# Editing a nanobody against a microsporidian PPPDE domain-containing protein

Target, a PPPDE domain-containing protein from Microsporidia: MHNEVVLRVYDLSNGQAKAISKKLLGVQLDGIWHTSIEVFGSEYFFSTQIMKCVPGMTKYGLPVHVHNLGASNKTIVELEEELSKLKKKFNFKTYNVLLNNCNHFSDDVVFFLLEKNLPKYIMEIHESVLRTPLAASFIGMGNQFNPGAE

Starting nanobody, numbered sequentially along the chain: QVQLVESGGGLVQAGGSLRLSCTASGRTSGIQIMAWFRQAPGKERDRVSAILWYVGDTWYHDSVKGRFTISRDNAKNTVYLQMNSLKPEDTAVYYCAAGYGEDAKKAEDYGYWGQGTQVTVSS

Backbone model:
């Protein structure tokens, strides 16, 4: 029964991005999304490193959206092997708020488990900011700007 | 999930030029740096040049500065290495590599690799 893949979406801005992002950034954002994947009895996410916790026990409060993405045909062993490989891509040195963040991790995990991508609205935030002059500034901060960090 | 395909290698006389290309395909999100490495027989892979994928900053090994130029075309997901004034000591298999962190320097810091293309510089 643990093979249902559940995406939890948290708004790190607590609604503030929707209210003020156009004024401050020049682009309308509906939230600053952090995401996690619940499967096999655990909640997985990337902050400073790949994290595993009891479902619902993250520091990010209540999710603003919860999506059941379907059942995976993968095993927990296969997932753990994939997570080990993903540590090379998702770690403290490689974090980037626009290019390689928690949502890229969730997207890769969902693709491994289901051959699907995340709901489009999640990654659209990154695409929207990348189309603005602000992109270079955010990219240039590298791993020094991580709003999902503990 | 990322495939890198090199082209442009071959045999050239000393003083000549070659242009290497490397095209990335697949799930390329998260790539922050592309690099060219080379490996002569019996030696480790050494980084020759690198380019930050989005911002375009470049790095060159001292042995190739002034002779090699790395560039990118983000619309084509392609990185190039223009190699001028080639010397016999440039003979090696050249590899394209993709990495996830801006400070990737050693071969183990790179997550994806091409199959390599032979460059042979005859005297």
């Amino acid at each position: 029964m643990h093979n249902e893949v559940v995406l939890r979406v948290y708004d790190l801005s607590n609604g503030q991005a929707k209210a003020i992002s156009k004024k401050l950034l020049g682009v309308q954002l509906d939230g600053i999304w952090h995401t996690s994947i619940e499967v096999f009895g655990s909640e997985y996410f990337f902050s400073t490193q790949i994290m595993k916790c009891v479902p619902g026990m993250t520091k990010y409060g209540l999710p603003v959206h919860v999506h059941n993405l379907g059942a995976s045909n993968k095993t927990i062993v296969e997932l753990e092997e994939e997570l080990s490989k993903l540590k090379k891509k998702f770690n403290f040195k490689t974090y980037n708020v626009l290019l390689n963040n928690c949502n890229h991790f969730s997207d890769d995990v969902v693709f491994f488990l289901l051959e699907k991508n995340l709901p489009k609205y999640i990654m659209e935030i990154h695409e929207s900011v990348l189309r603005t002059p602000l992109a270079a500034s955010f990219i240039g901060m590298g791993n020094q700007f991580n709003p999902g960090a503990e | 999930q990322v495939q890198l395909v090199e082209s442009g290698g071959g045999l050239v006389q000393a003083g000549g030029s070659l242009r290497l290309s490397c095209t990335a395909s697949g799930r390329t999100s998260g790539i922050q740096i592309m690099a060219w490495f080379r490996q002569a027989p019996g030696k480790e892979r050494d980084r020759v040049s690198a380019i930050l994928w989005y911002v375009g900053d470049t790095w060159y090994h001292d042995s190739v500065k002034g002779r090699f130029t790395i560039s990118r075309d983000n619309a084509k997901n392609t990185v190039y290495l223009q190699m001028n004034s080639l010397k016999p000591e440039d003979t090696a298999v050249y590899y394209c590599a993709a990495g996830y962190g801006e400070d990737a320097k050693k071969a183990e810091d790179y997550g994806y690799w091409g199959q390599g293309t032979q460059v042979t510089v005859s005297s």

All structures and effects described here are predicted by models, and none has been checked by experiment.

## Candidate 1: G30P, Y110R

What do proline in CDR1 and arginine in CDR3 do to the starting design, the first incumbent?

Result: The pair is expected to hurt, and no reliable pose emerges. The binder's Gly30 makes a backbone hydrogen bond with target Leu99, which proline, rigid and lacking an amide hydrogen, may disrupt. Arg110 also adds positive charge where Tyr110 grazes target Lys88. Either could be responsible.

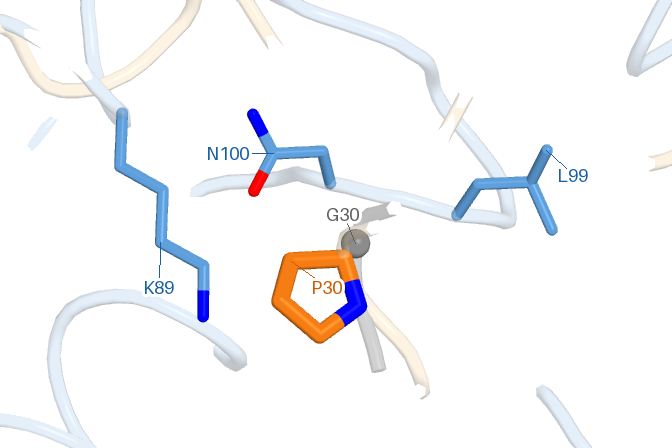
G30P overlaid on the earlier pose near target Lys89, Leu99 and Asn100, with the old side chain gray, the new orange and target residues blue. Here and below, any dashes link polar atoms that lie close in one sampled model; a bond that most other predictions lack is treated as absent in the text.

## Candidate 2: R27Y, S29T, Y54F, Y110F

How does tyrosine at 27 fare alongside three conservative edits?

Result: These edits are expected to hurt, leaving the placement uncertain. The binder's Arg27 forms salt bridges with target Asp107 and Asp108, lies against Phe111 and hydrogen-bonds to Asn117. Tyrosine cannot supply that charge, making it the likeliest cause, though the other edits are not tested separately.

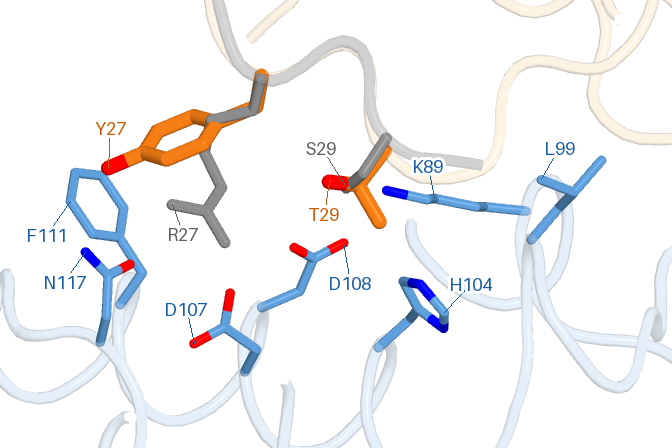
R27Y and S29T overlaid on the earlier pose near target Lys89, Asp107, Asp108 and Phe111.

## Candidate 3: R27I, G30D, Q32N, Y54D

What follows from changing three CDR1 residues and one in CDR2?

Result: The combination is expected to hurt and gives no dependable pose. Ile27 cannot form salt bridges, Asp30 constrains a flexible glycine position, and Asn32 may be too short for Gln32's hydrogen bond to the backbone of target Thr94. Asp54 replaces a ring resting on target Leu99 with a charge. No single cause can be picked out.

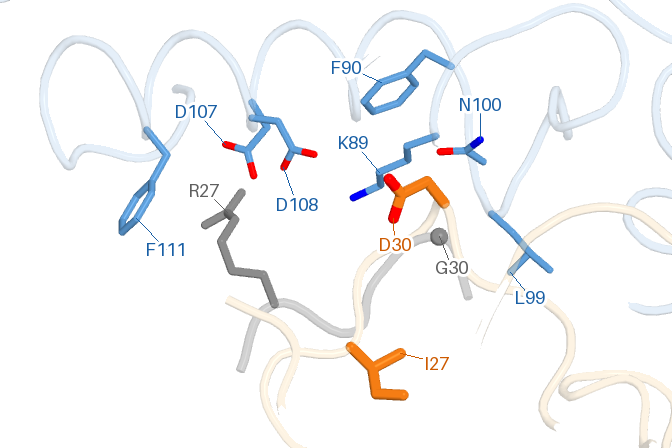
R27I and G30D overlaid on the earlier pose near target Leu99, Asp107, Asp108 and Phe111.

## Candidate 4: E102Q, G111Y

What happens when CDR3 loses an acid and gains a ring?

Result: This pair is expected to help, and the candidate becomes the incumbent. Both old residues only skim the target. Gln102, whose amide can donate hydrogen bonds, now makes one to the backbone of target Ile139. Tyr111 lies against target Lys85 and Lys88 and hydrogen-bonds to the Lys85 backbone. Together these gains appear to outweigh the lost backbone hydrogen bond from binder Ser29 to target Lys89.

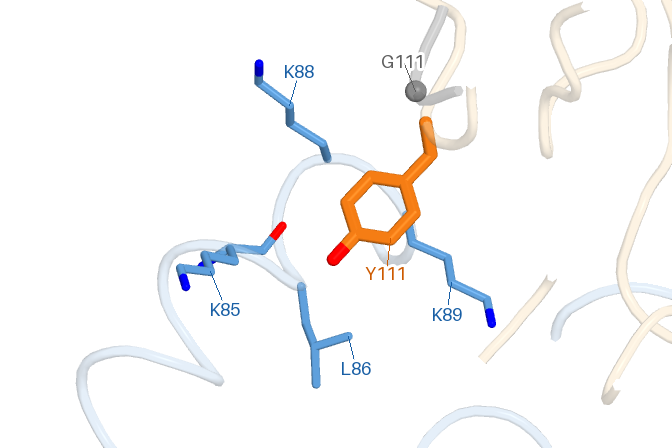
G111Y beside target Lys85, Lys88 and Lys89.

## Candidate 5: Q102W, Y111Q

How do tryptophan at 102 and glutamine at 111 compare with the incumbent's residues?

Result: They are expected to hurt badly, with no trustworthy pose. Bulky tryptophan may not fit where Gln102 reaches the backbone of target Ile139, while Gln111 gives up the ring lying against target Lys85 and Lys88.

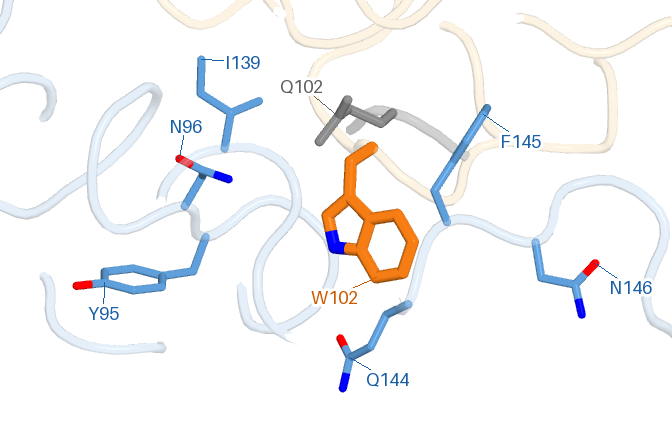
Q102W near target Asn96, Ile139 and Phe145.

## Candidate 6: G30Q, Y100W

What is the effect of larger side chains at 30 and 100?

Result: Enlarging both is expected to hurt, and the model cannot settle on a pose. The binder's Gly30 now just brushes target Leu99, Asn100 and His104, while Tyr100 rests against target Lys89 and Thr94. Crowding at either site is plausible.

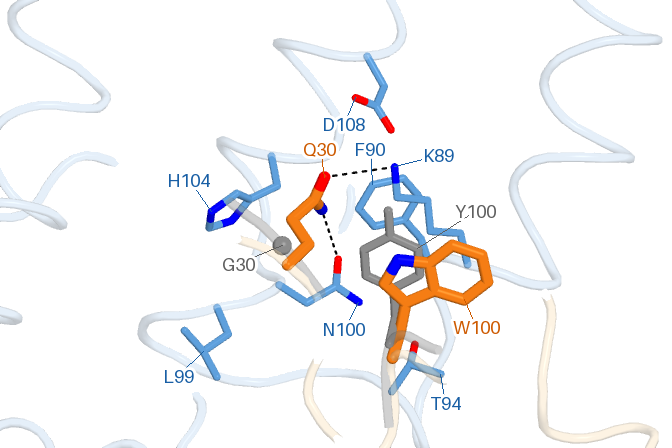
Y100W and G30Q near target Lys89, Thr94, Leu99 and Asn100.

## Candidate 7: S29T, V55L

What does one extra carbon at each position do?

Result: The edits are expected to help, giving a new incumbent. In CDR2, Val55 has no consistent contact, but the longer Leu55 reaches target Ala136 and Ile139, a nonpolar helical surface suited to leucine. Position 29 merely shifts from grazing target His104 to grazing Lys89. The contacts point toward leucine, although neither edit is tried alone.

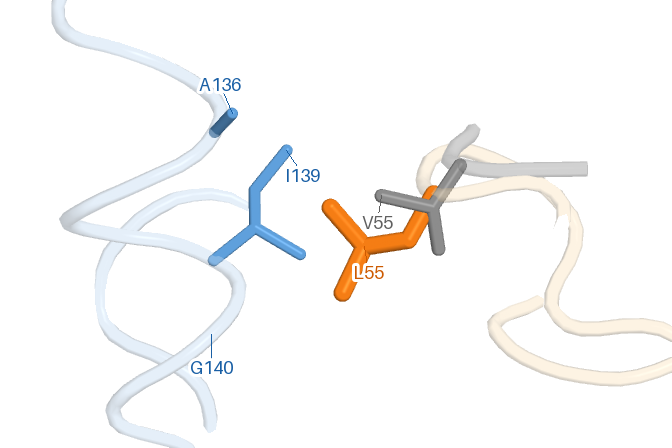
V55L beside target Ala136, Ile139 and Gly140.

## Candidate 8: D103E, Y111P

How does CDR3 respond to a longer acid and a proline?

Result: Little change is expected, so the incumbent stays. In the incumbent, Tyr111 lies against target Lys88 and Lys89 and hydrogen-bonds to the Lys88 backbone. Pro111 keeps none of this, and Glu103 loses Asp103's faint contact with target Lys93. The contacts do not explain the tie, which suggests tyrosine is dispensable at 111.

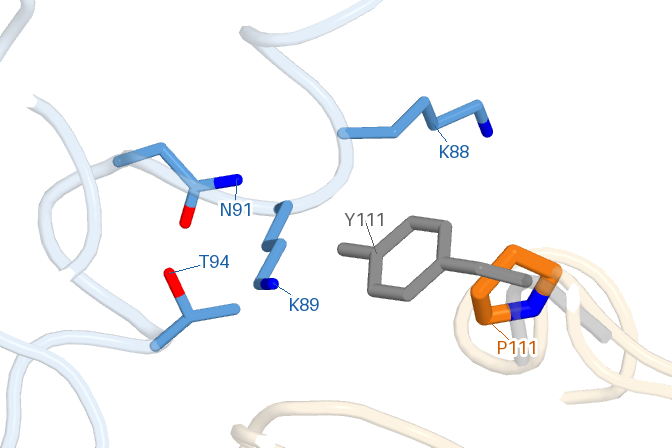
Y111P near target Lys88 and Lys89.

## Candidate 9: G30D, Y111W

What comes of aspartate in CDR1 with tryptophan in CDR3?

Result: Together they are expected to hurt. Asp30 gains a salt bridge with target Lys89 and contact with His104, and Trp111 stays against target Lys88 and Lys89 without tyrosine's hydrogen bond. However, the binder's Arg27 loses target Phe111 and Asn117 and approaches the like-charged Lys89, while Gln32 leaves target Asn96. Binder Gln1 picks up hydrogen bonds to target Asp108 and Asn117, apparently too little to offset the disturbance in CDR1.

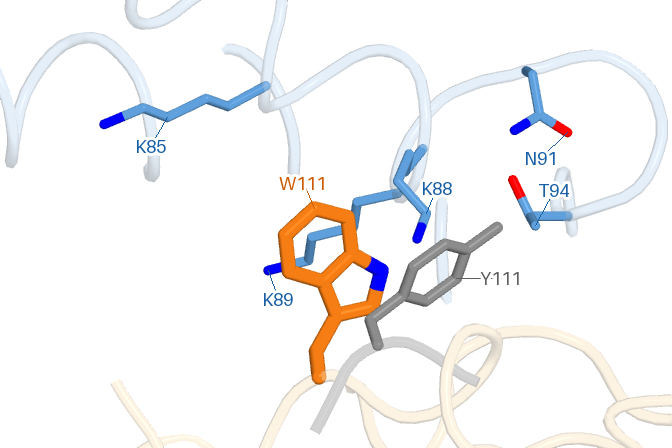
Y111W beside target Lys85, Lys88 and Lys89.

## Candidate 10: T29D, Y54L, L55F, Y111N

What if ring and leucine trade places in CDR2, with polar edits at 29 and 111?

Result: This set is expected to hurt severely, and no credible pose is found. The binder's Tyr54 contacts target Leu99 and Ile139, and Leu55 contacts Ala136 and Ile139. The swap stays hydrophobic but changes shape, perhaps spoiling that fit. Asp29 and Asn111, both at positions near target Lys89, may contribute too.

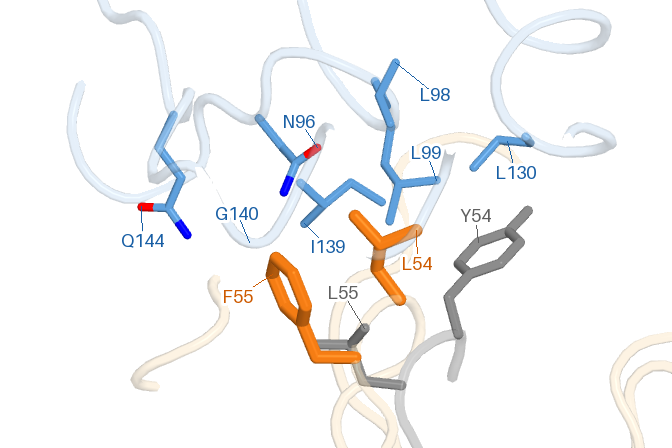
Y54L and L55F near target Leu99, Ile139 and Gly140.

## Candidate 11: D57N, Y111D

What results from removing an acid in CDR2 and adding one in CDR3?

Result: The exchange is expected to hurt. Asp111 only grazes target Lys88, forming no salt bridge to replace tyrosine's contacts. The pose shifts: previously unengaged position 57 brushes target Phe145, and binder Leu52 and Trp59 meet target Phe145 and Pro147, respectively. These additions do not appear to compensate.

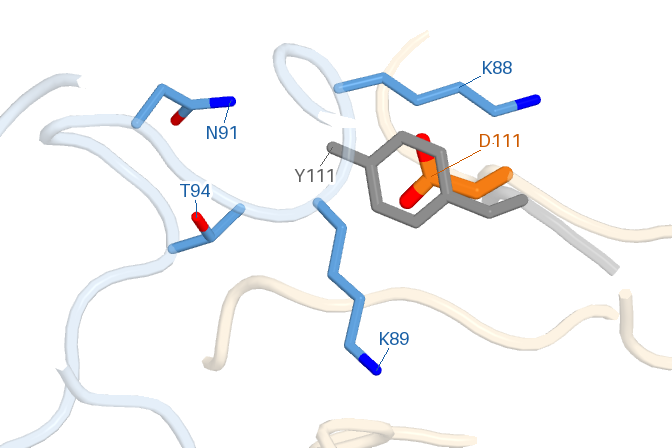
Y111D near target Lys88 and Lys89.

## Candidate 12: K106E

What does reversing one CDR3 charge do?

Result: The edit is expected to make no real difference and is not kept. Neither Lys106 nor Glu106 contacts the target consistently, which probably explains the tolerance.

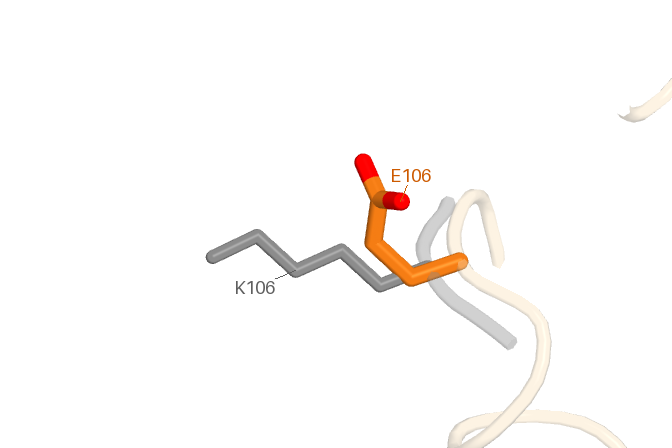
K106E, with no target residue close enough to draw.

## Candidate 13: D57N, G101A, A107P, Y111D

How do the edits of candidate 11 behave with alanine at 101 and proline at 107?

Result: The four are expected to be roughly neutral, and the incumbent remains. Asp111 again gives up tyrosine's contacts and the pose shifts, bringing binder Arg47 and Trp59 to target Pro147. Binder Gln32 loses target Asn96, and Gln102 its hydrogen bond to Ile139. Ala101, like glycine, only skims target Lys93 and Thr94, and Pro107 makes no steady contact. Yet together these two recover candidate 11's loss, possibly by stiffening CDR3.

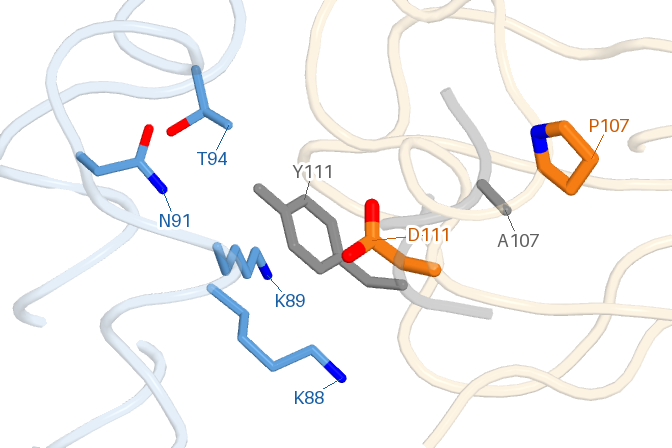
Y111D and A107P, with target Lys88, Lys89 and Thr94.

## Candidate 14: Y100K, G101E, D103T, D109R

What happens when charges are rearranged across CDR3?

Result: The rearrangement is expected to hurt greatly, leaving no reliable pose. Lys100 replaces the ring against target Lys89 and Thr94, and Arg109 reverses the charge of Asp109, which forms a salt bridge with target Lys93. Repulsion from these lysines is plausible, though Glu101 and Thr103 also alter positions bordering Lys93.

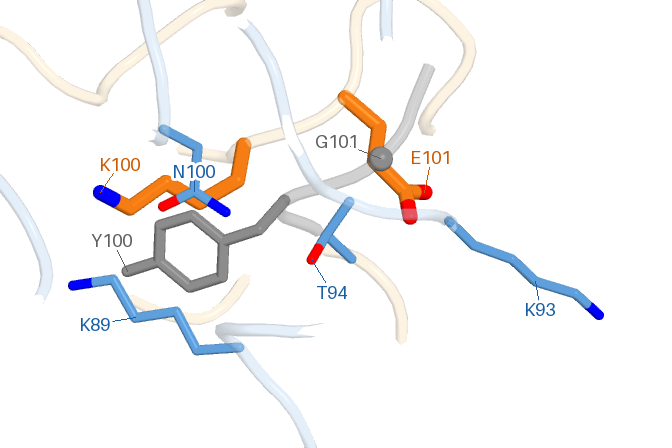
Y100K and G101E near target Lys89, Lys93 and Thr94.

## Candidate 15: G101A, K106E, A107P, Y111V

How does valine at 111 fare with three previously tried CDR3 edits?

Result: This combination is expected to help and takes over as incumbent. Ala101 now sits against target Lys93, which glycine only brushes. Val111 keeps contact with target Lys88, plausibly along its nonpolar stem, but drops tyrosine's hydrogen bond and Lys89 contact. Binder Thr29 gains a hydrogen bond to target Lys89. Glu106 and Pro107 have no steady contacts, and the credit belongs to the group.

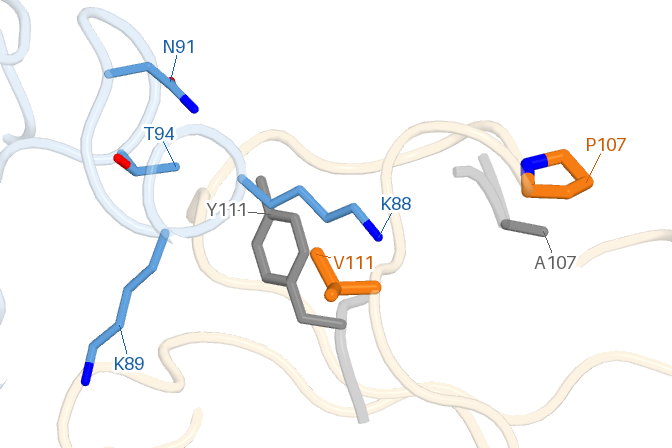
Y111V and A107P, with target Lys88, Lys89 and Thr94.

## Candidate 16: W53P

What does replacing a CDR2 tryptophan with proline do?

Result: Proline is expected to help, and this candidate becomes the incumbent. Neither residue contacts the target consistently, but the binder's Asp103 gains a salt bridge with target Lys93. The effect is presumably indirect, perhaps through the shape of the loop carrying Tyr54 and Leu55 or through room freed for CDR3.

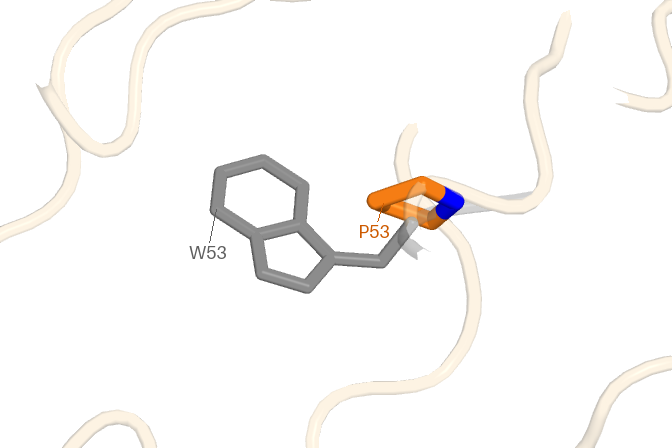
W53P, with no target residue near enough to show.

## Candidate 17: G30K

What does lysine alone do at position 30?

Result: It is expected to hurt substantially. Where Gly30 skims target Lys89, Leu99 and Asn100, Lys30 lies against Leu99 and forms a salt bridge with Glu127. But binder Thr29 loses its backbone hydrogen bond to target Lys89, and Asp103 its salt bridge with Lys93. Every candidate replacing Gly30 fares worse, suggesting that this spot needs glycine's small size or flexibility.

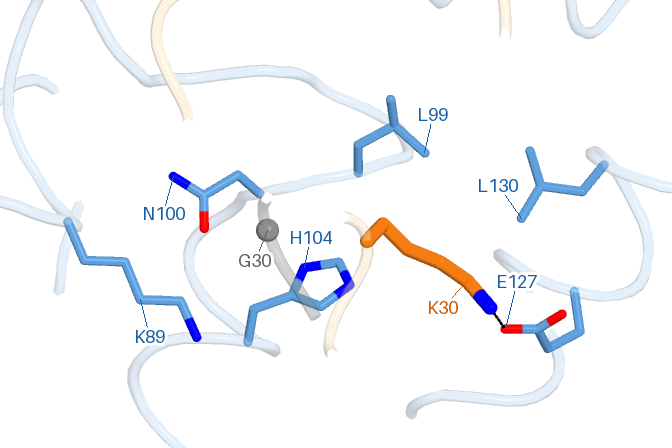
G30K near target Lys89, Leu99 and Glu127.

## Candidate 18: R27N, Y100D, Q102R, V111I

What follows from asparagine at 27 with three CDR3 edits?

Result: The edits are expected to hurt heavily, with no dependable pose. Asn27 cannot form salt bridges with target Asp107 and Asp108, Asp100 removes the ring against target Lys89 and Thr94, and Arg102 may disrupt the hydrogen bond to target Ile139. Ile111 is a milder change, but the effects cannot be separated.

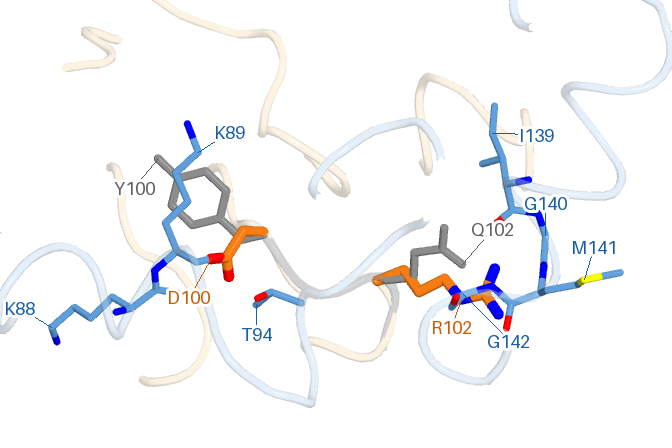
Q102R and Y100D overlaid on the earlier pose near target Lys89, Thr94 and Ile139.

## The final design

Candidate 16 is the best overall, expected to be far better than the start, with a confidently predicted interface. It carries S29T, W53P, V55L, G101A, E102Q, K106E, A107P and G111V.

Final sequence: QVQLVESGGGLVQAGGSLRLSCTASGRTTGIQIMAWFRQAPGKERDRVSAILPYLGDTWYHDSVKGRFTISRDNAKNTVYLQMNSLKPEDTAVYYCAAGYAQDAKEPEDYVYWGQGTQVTVSS

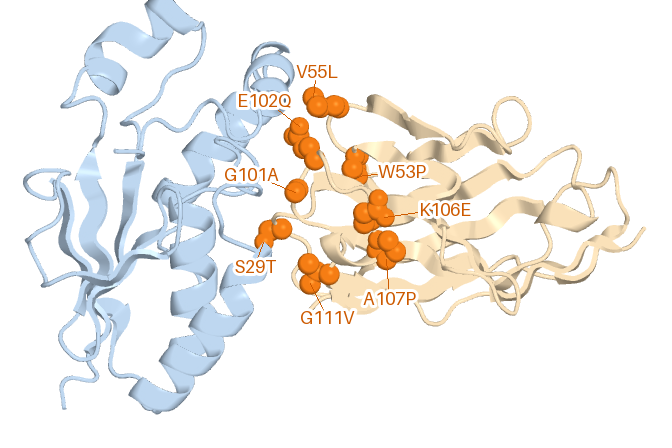
The final complex, with the target pale blue, the binder pale orange and side chains that differ from the start as orange spheres.

## What this target wants from a binder

In CDR1, the predictions favor Arg27 against target Asp107, Asp108, Phe111 and Asn117, Thr29 hydrogen-bonding to Lys89, and glycine at 30. Gln32 supplies an amide for the target's Thr94 backbone. In CDR2, they favor Tyr54 on target Leu99 and Leu55 on Ala136, Ile139 and Gly140, with Pro53 helping indirectly.

In CDR3, they favor Tyr100 against target Lys89 and Thr94, small Ala101 and acidic Asp103 at Lys93, and Gln102 bonding to the Ile139 backbone. Valine at 111 suffices against target Lys88, while the charge at 106 matters little.

The predictions argue against replacing Gly30, even to gain a salt bridge. They also disfavor removing Arg27 or Tyr100, reshaping Tyr54 and Leu55, and adding positive charge near the target's lysines, though that evidence comes from combined edits.